# A minibinder against D-alanine--poly(phosphoribitol) ligase subunit 2

We start with a 77-residue minibinder that lays its first helix across the helices and loops of its target, D-alanine--poly(phosphoribitol) ligase subunit 2 from Pseudomonadota. Every structure and every change in binding here is computed, and none has been checked by experiment.

The target: MTDTKAQLRNYIQDNFIMGAAAAKFSDADSFMEHAILDSTGFLELITYLEESFGIAVGDEEMIPENLDSIDNLVAFIGRKRAA

The starting design: SPNLSPEEQKADLKRISRAIYSLMLRAERAKRRGERDSKVIAKAKRLIELFKRKKAEYGIKDVELPEQFLEFAKENP

Predicted complex (target, then binder):
């Protein structure tokens, strides 16, 4: 099993975080509150999750508890794979 | 009867904000399928107004509604 957290960190940093701010963003930080992702960015993230981790994200699963930080994403992917 | 503490009031505002976020994503995903989910949009807009009303009622200044939510309401009259 690949290191999901490292993979997600790299994806977010490479695609949505620019410049010096990358060094300060933590795994618990809210993407929404830190303006890392807008709604378009979240939908791109969802596409990436489905393609890279082989999961399907339903409409009712598009909630902050699942998607709004690295830590939330790791837990969400874990729950989807265990289902 | 219990009054909400400042921390409970702040949590109430954050709960509403989280609900708006979810509805906004659902509306945008439907839009990408060529659809307008009017019920989801209407609910998101009602919650945005509820958030504004409760924030004013509580007098809380340190919990903000994200700008993207305000833009959503303007783009979906």
């Amino acid at each position: 099993m690949t290191d999901t957290k490292a993979q997600l960190r790299n994806y977010i940093q490479d695609n949505f975080i620019m410049g010096a701010a990358a060094a300060k963003f933590s795994d618990a930080d809210s993407f929404m509150e830190h303006a890392i992702l807008d709604s378009t960015g979240f939908l791109e993230l969802i596409t990436y999750l489905e393609e890279s981790f082989g999961i399907a994200v339903g409409d009712e699963e598009m909630i902050p508890e699942n998607l709004d930080s690295i830590d939330n994403l790791v837990a969400f992917i874990g729950r989807k794979r265990a289902a | 009867s219990p009054n909400l503490s400042p921390e409970e009031q702040k949590a109430d505002l954050k709960r509403i904000s989280r609900a708006i976020y979810s509805l906004m994503l659902r509306a945008e995903r439907a839009k990408r399928r060529g659809e307008r989910d009017s019920k989801v949009i209407a609910k998101a807009k009602r919650l945005i107004e509820l958030f504004k009303r409760k924030k004013a009622e509580y007098g809380i200044k340190d919990v903000e509604l994200p700008e993207q939510f305000l833009e959503f309401a303007k783009e979906n009259p």

Along binder helix 1, Y21 and L25 meet a largely hydrophobic patch around target F42, and S22 hydrogen-bonds to the backbone of target M62. On either side, binder R18 and R29 form salt bridges with target E65 and D59, respectively. Beyond this helix, binder P66 and F69 rest against target M32. Each trial is compared with the working design, meaning the best one so far.

## The contact face of helix 1

Our first trial is R29I, and predicted affinity is much lower. The arginine lies against target L43 and M62, hydrogen-bonds to the V57 backbone and pairs with D59. Isoleucine can supply neither polar interaction, a likely cause, although the variant cannot be placed reliably on the target.

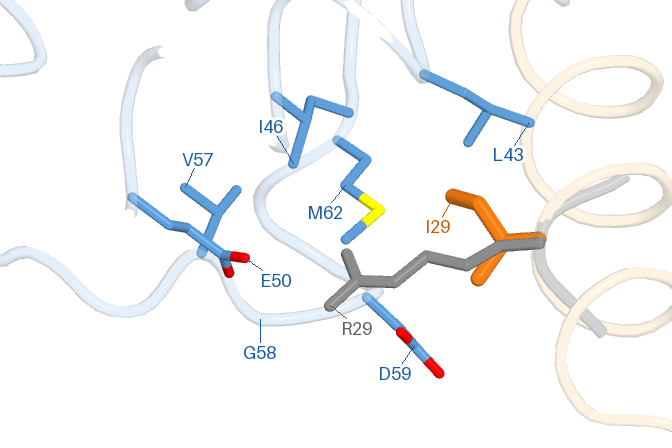
R29I beside target L43, V57, D59 and M62, with the old side chain gray, the new one orange and target residues blue. Only one of the repeated predictions is pictured each time, with dashes for its possible hydrogen bonds; the text follows the consensus of the predictions, so the two can differ.

Next, S22L scores below the working design. Leucine lacks the hydroxyl that lets serine bond to the backbone of target M62, and it may be too bulky here. With no dependable model of the complex, that remains an inference.

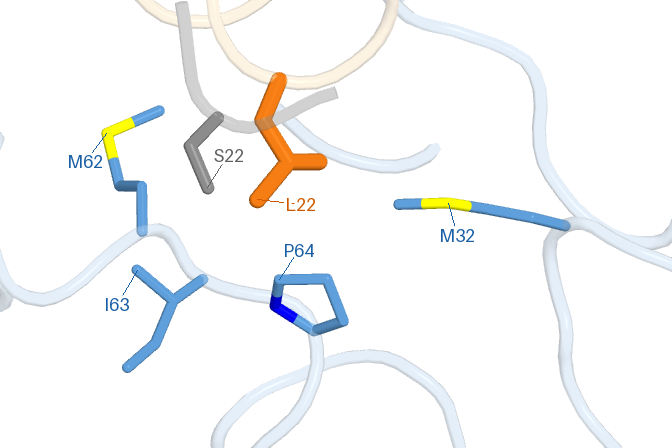
S22L with target M62, I63 and P64.

Together, M24Y and R29V are predicted to be strongly deleterious, and the binding mode becomes uncertain. Binder M24 only grazes target S39, whereas valine gives up the arginine's polar contacts. Given R29I, position 29 could account for the loss, leaving tyrosine's effect unknown.

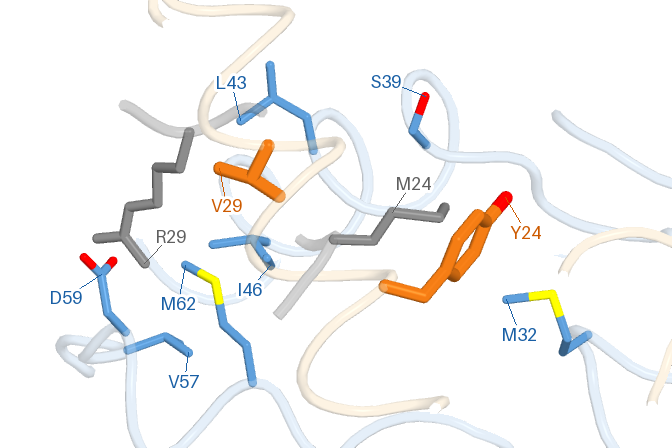
M24Y and R29V with target S39, L43, V57 and D59.

With R18D and S22T, the modelled interaction gets stronger. Aspartate loses the salt bridge to target E65 but still touches P64. Threonine keeps the hydrogen bond to target M62 and adds packing against M62 and I63. Its extra methyl group plausibly helps, though this trial cannot divide the credit. Both substitutions enter the working design.

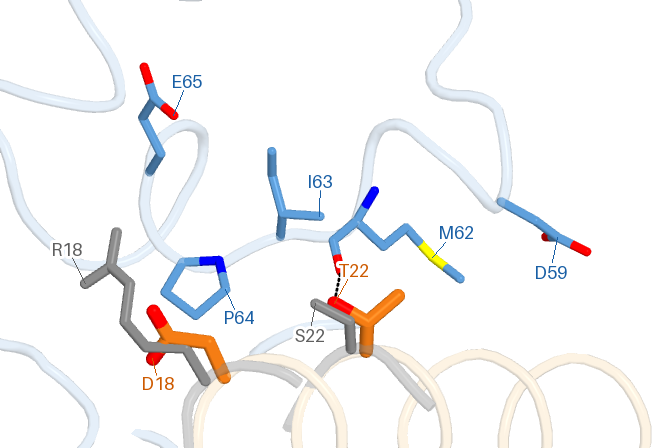
R18D and S22T with target M62, I63, P64 and E65.

## The patch around target F42 and its borders

Now take L25W, which comes out far behind in the prediction. Leucine sits among target S39, F42 and M62. Tryptophan also reaches target M32, I63, P64 and L67, but binder Y21 loses its hold on target F42, I63 and P64. The big ring appears to gain its contacts by displacing a neighbour.

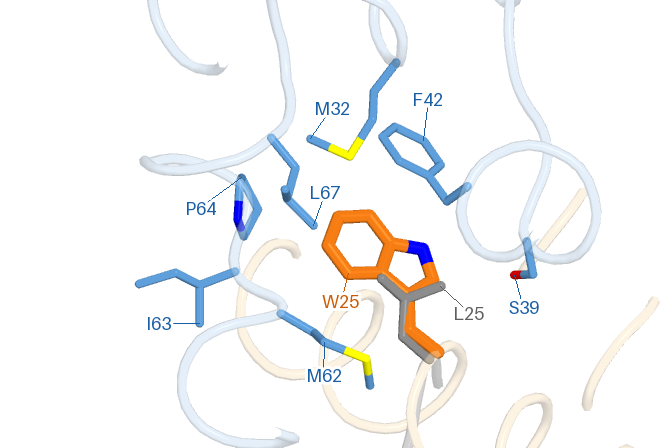
L25W among target M32, S39, F42, M62, I63, P64 and L67.

L25F scores far below the working design as well, this time without a trustworthy bound arrangement. The two aromatic variants suggest that the space between target F42 and M62 suits leucine's smaller, branched shape better than a rigid ring.

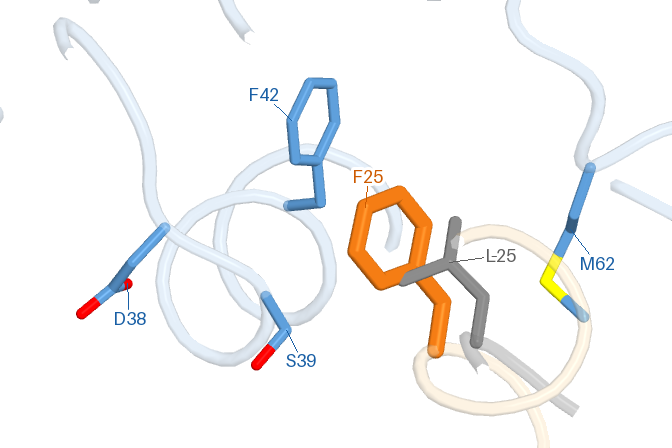
L25F with target S39, F42 and M62.

Combining D18V with R26N makes the modelled interaction much weaker. Binder D18 touches target P64, while R26 lies along target D59 and M62 and pairs with E60. Short, neutral asparagine may serve that acidic edge poorly, but the new contacts are unresolved and either substitution could be responsible.

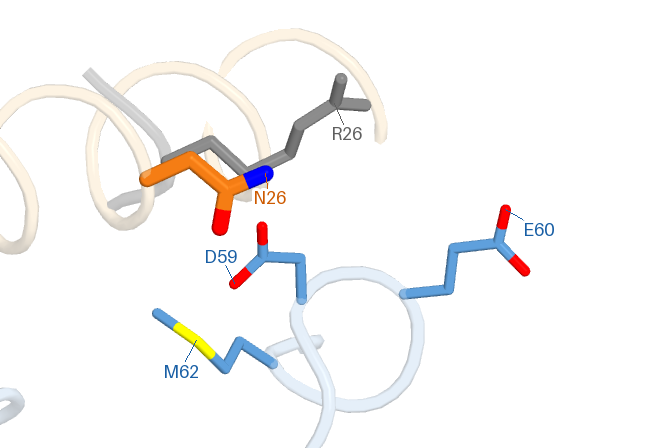
R26N with target D59, E60 and M62.

For M24W, predicted affinity is much higher. Methionine has no consistent partner in the working design, whereas tryptophan meets target M32, D38, S39 and F42. Binder Y21 also gains target M62, although binder E28 lets go of target L43 and binder Q68 of target D38. Here the broad ring seems to cover available surface without crowding Y21. We carry W24 forward.

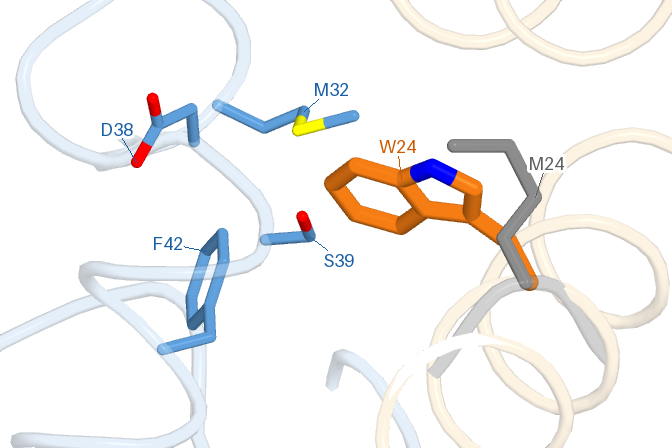
M24W with target M32, D38, S39 and F42.

The pair Y21V and R29L is predicted to be highly deleterious, and no reliable complex emerges. Tyrosine spans target M32, F42, M62, I63 and P64, a reach that valine cannot match. Leucine cannot replace the arginine's bonds to target V57 and D59. Either loss might be enough.

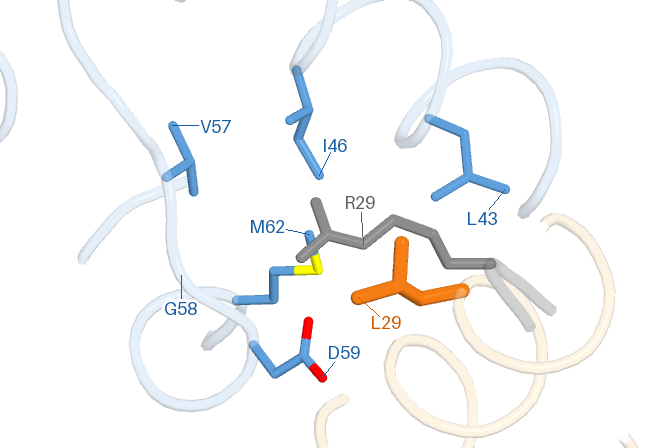
R29L with target L43, V57, D59 and M62.

## The flanks and the target loop from D59 to P64

The conservative substitution R32K is predicted to be neutral. Both side chains lean on target L43, presumably through their long aliphatic stems, so the guanidinium group seems dispensable. The working design keeps R32.

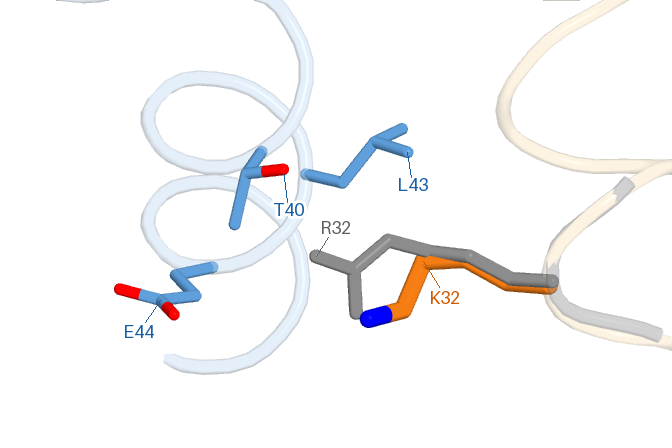
R32K with target T40, L43 and E44.

When D18V is paired with R32V, the design comes out behind in the prediction. Valine at 18 preserves the contact with target P64, but valine at 32 hardly reaches target L43. Lost reach is a reasonable explanation, though removing the charge at 18 may also matter.

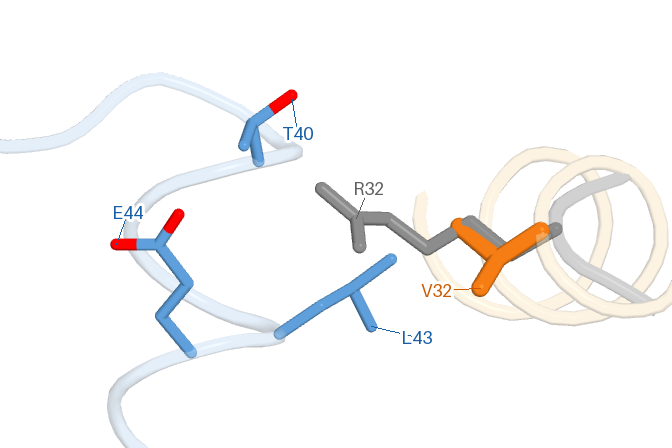
R32V with target T40, L43 and E44.

D18W with R26Y scores far below the working design. Large aromatics replace a small residue beside target P64 and a flexible, positive one beside target D59 and M62. Crowding is conceivable, but the placement is too uncertain for contacts to explain the result.

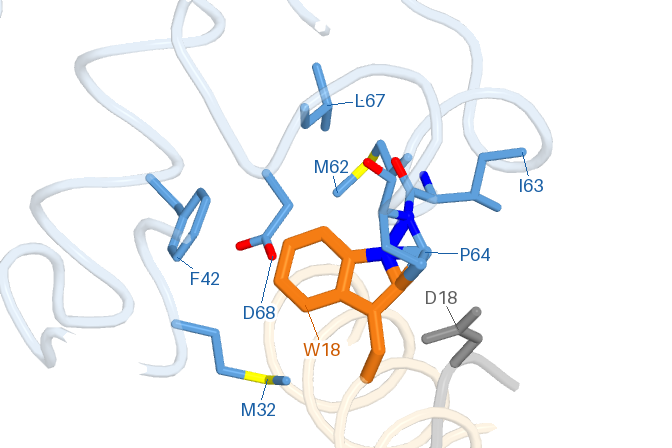
D18W with target M32, F42, I63, P64 and L67.

R26M and E28G together leave predicted affinity about the same. Methionine retains contact with target D59 but not M62. Glycine gives up target S39 and only brushes L43, while binder Q68 gains a hydrogen bond to the backbone of target M32. Neither original side chain looks essential, though compensation is possible. We adopt neither substitution.

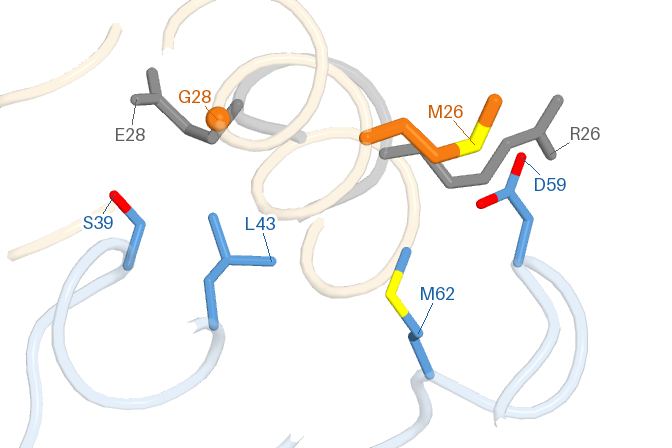
R26M and E28G with target S39, L43, D59 and M62.

With T22S and L25R, the modelled interaction gets far weaker and has no well-defined geometry. Serine drops the threonine methyl near target M62 and I63, and arginine brings a long, charged side chain to leucine's place beside target F42. Burying that charge is probably costly, but the trial does not isolate it.

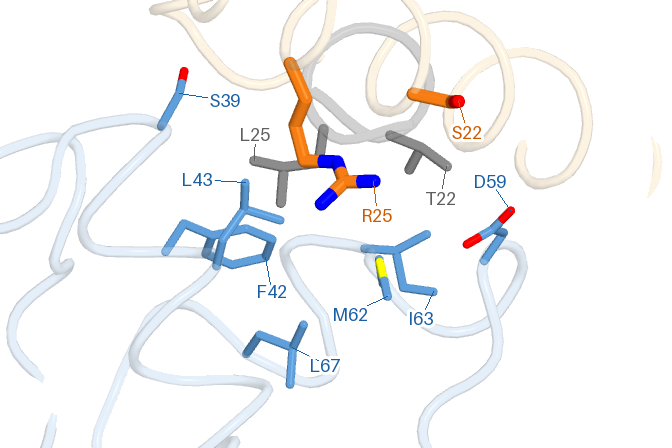
T22S and L25R with target S39, F42, M62 and I63.

T22M plus N32 in place of arginine, that is R32N, comes out far behind in the prediction. Methionine loses the hydrogen bond to target M62 and extends to M32, F42 and P64, while asparagine scarcely meets target L43. The binder shifts: its K14 and D18 pick up target E33 and M32, and its Y21 trades target M62, I63 and P64 for a hydrogen bond to the S39 backbone. As with L25W, a larger residue may be taking the tyrosine's space.

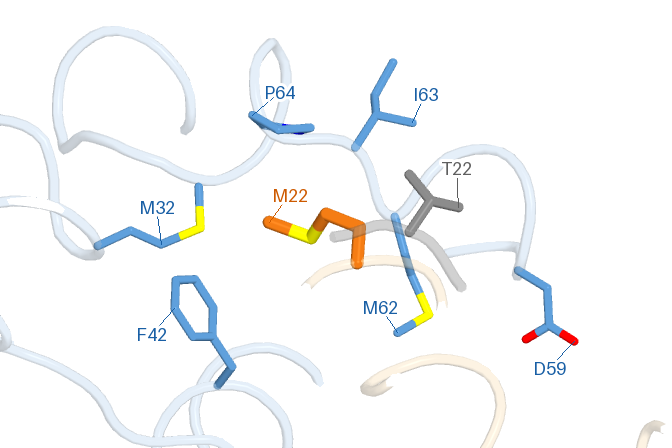
T22M with target M32, F42, M62, I63 and P64.

## Helix 2 and the rim of the interface

On binder helix 2, K43E is predicted to be beneficial. Neither lysine nor glutamate makes a lasting contact with the target, so the contacts do not explain the gain. The charge reversal might act within the lysine-rich binder itself, but that is conjecture. E43 joins the working design.

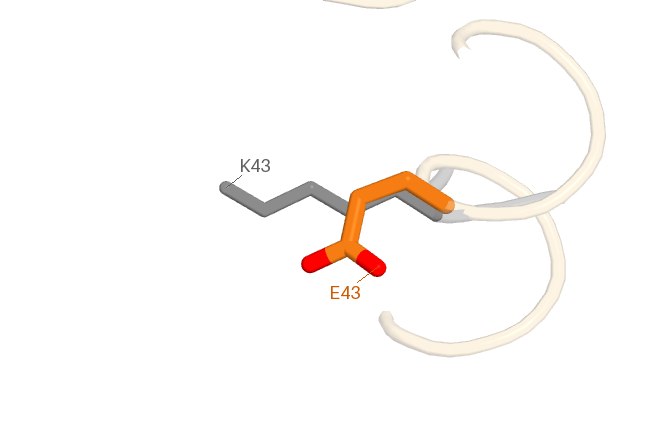
K43E on the binder, with no target residue near enough to be drawn.

In this background, R32K scores about level with the working design. Lysine again preserves the contact with target L43, consistent with a position that accepts either long, basic side chain. R32 stays.

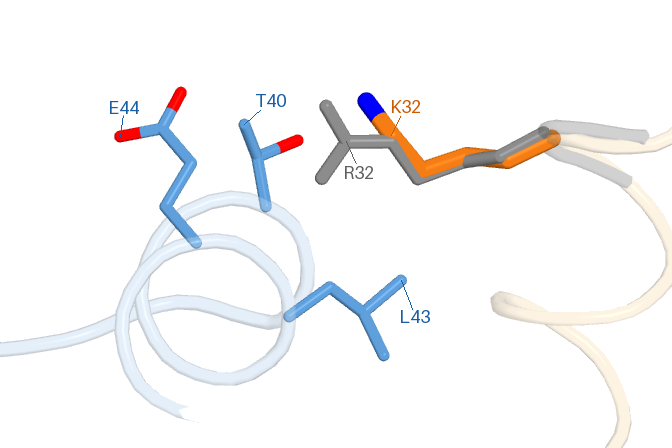
R32K beside target T40, L43 and E44.

## The interface as a whole

The best design of the series carries R18D, S22T, M24W and K43E. Its interface is modelled with confidence, and its predicted affinity is much higher than that of the starting design.

Its sequence: SPNLSPEEQKADLKRISDAIYTLWLRAERAKRRGERDSKVIAEAKRLIELFKRKKAEYGIKDVELPEQFLEFAKENP

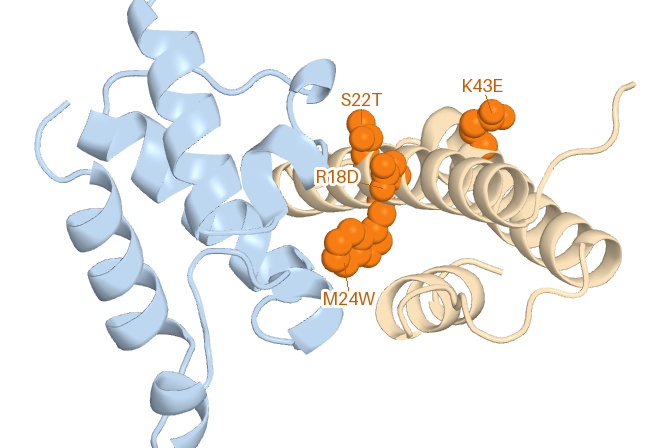
The final complex, with the target pale blue, the binder pale orange and the side chains changed by R18D, S22T, M24W and K43E as orange spheres.

So what does this target want? The predictions favor a helix with a closely fitted hydrophobic centre. Binder Y21 and W24 spread aromatic rings over target M32 and F42, with W24 giving the clearest gain from a single substitution. Beside them, binder position 25 prefers leucine, and position 22 appears to suit a small hydroxyl residue such as threonine, bonded to the backbone of target M62.

At the acidic edge, the predictions favor binder R29, which in the final model pairs with target E50 and D59 and bonds to the V57 backbone. Binder position 32 accepts arginine or lysine against target L43, and positions 26 and 28 allow some variation. Binder D18 and E43 belong to the favored sequence, though their roles are unclear.

The predictions argue against aliphatic replacements for binder R29, rings or a buried charge at 25, and bulk at 22. Added size seems to help where it reaches open target surface, and to hurt where it pushes binder Y21 off the target loop.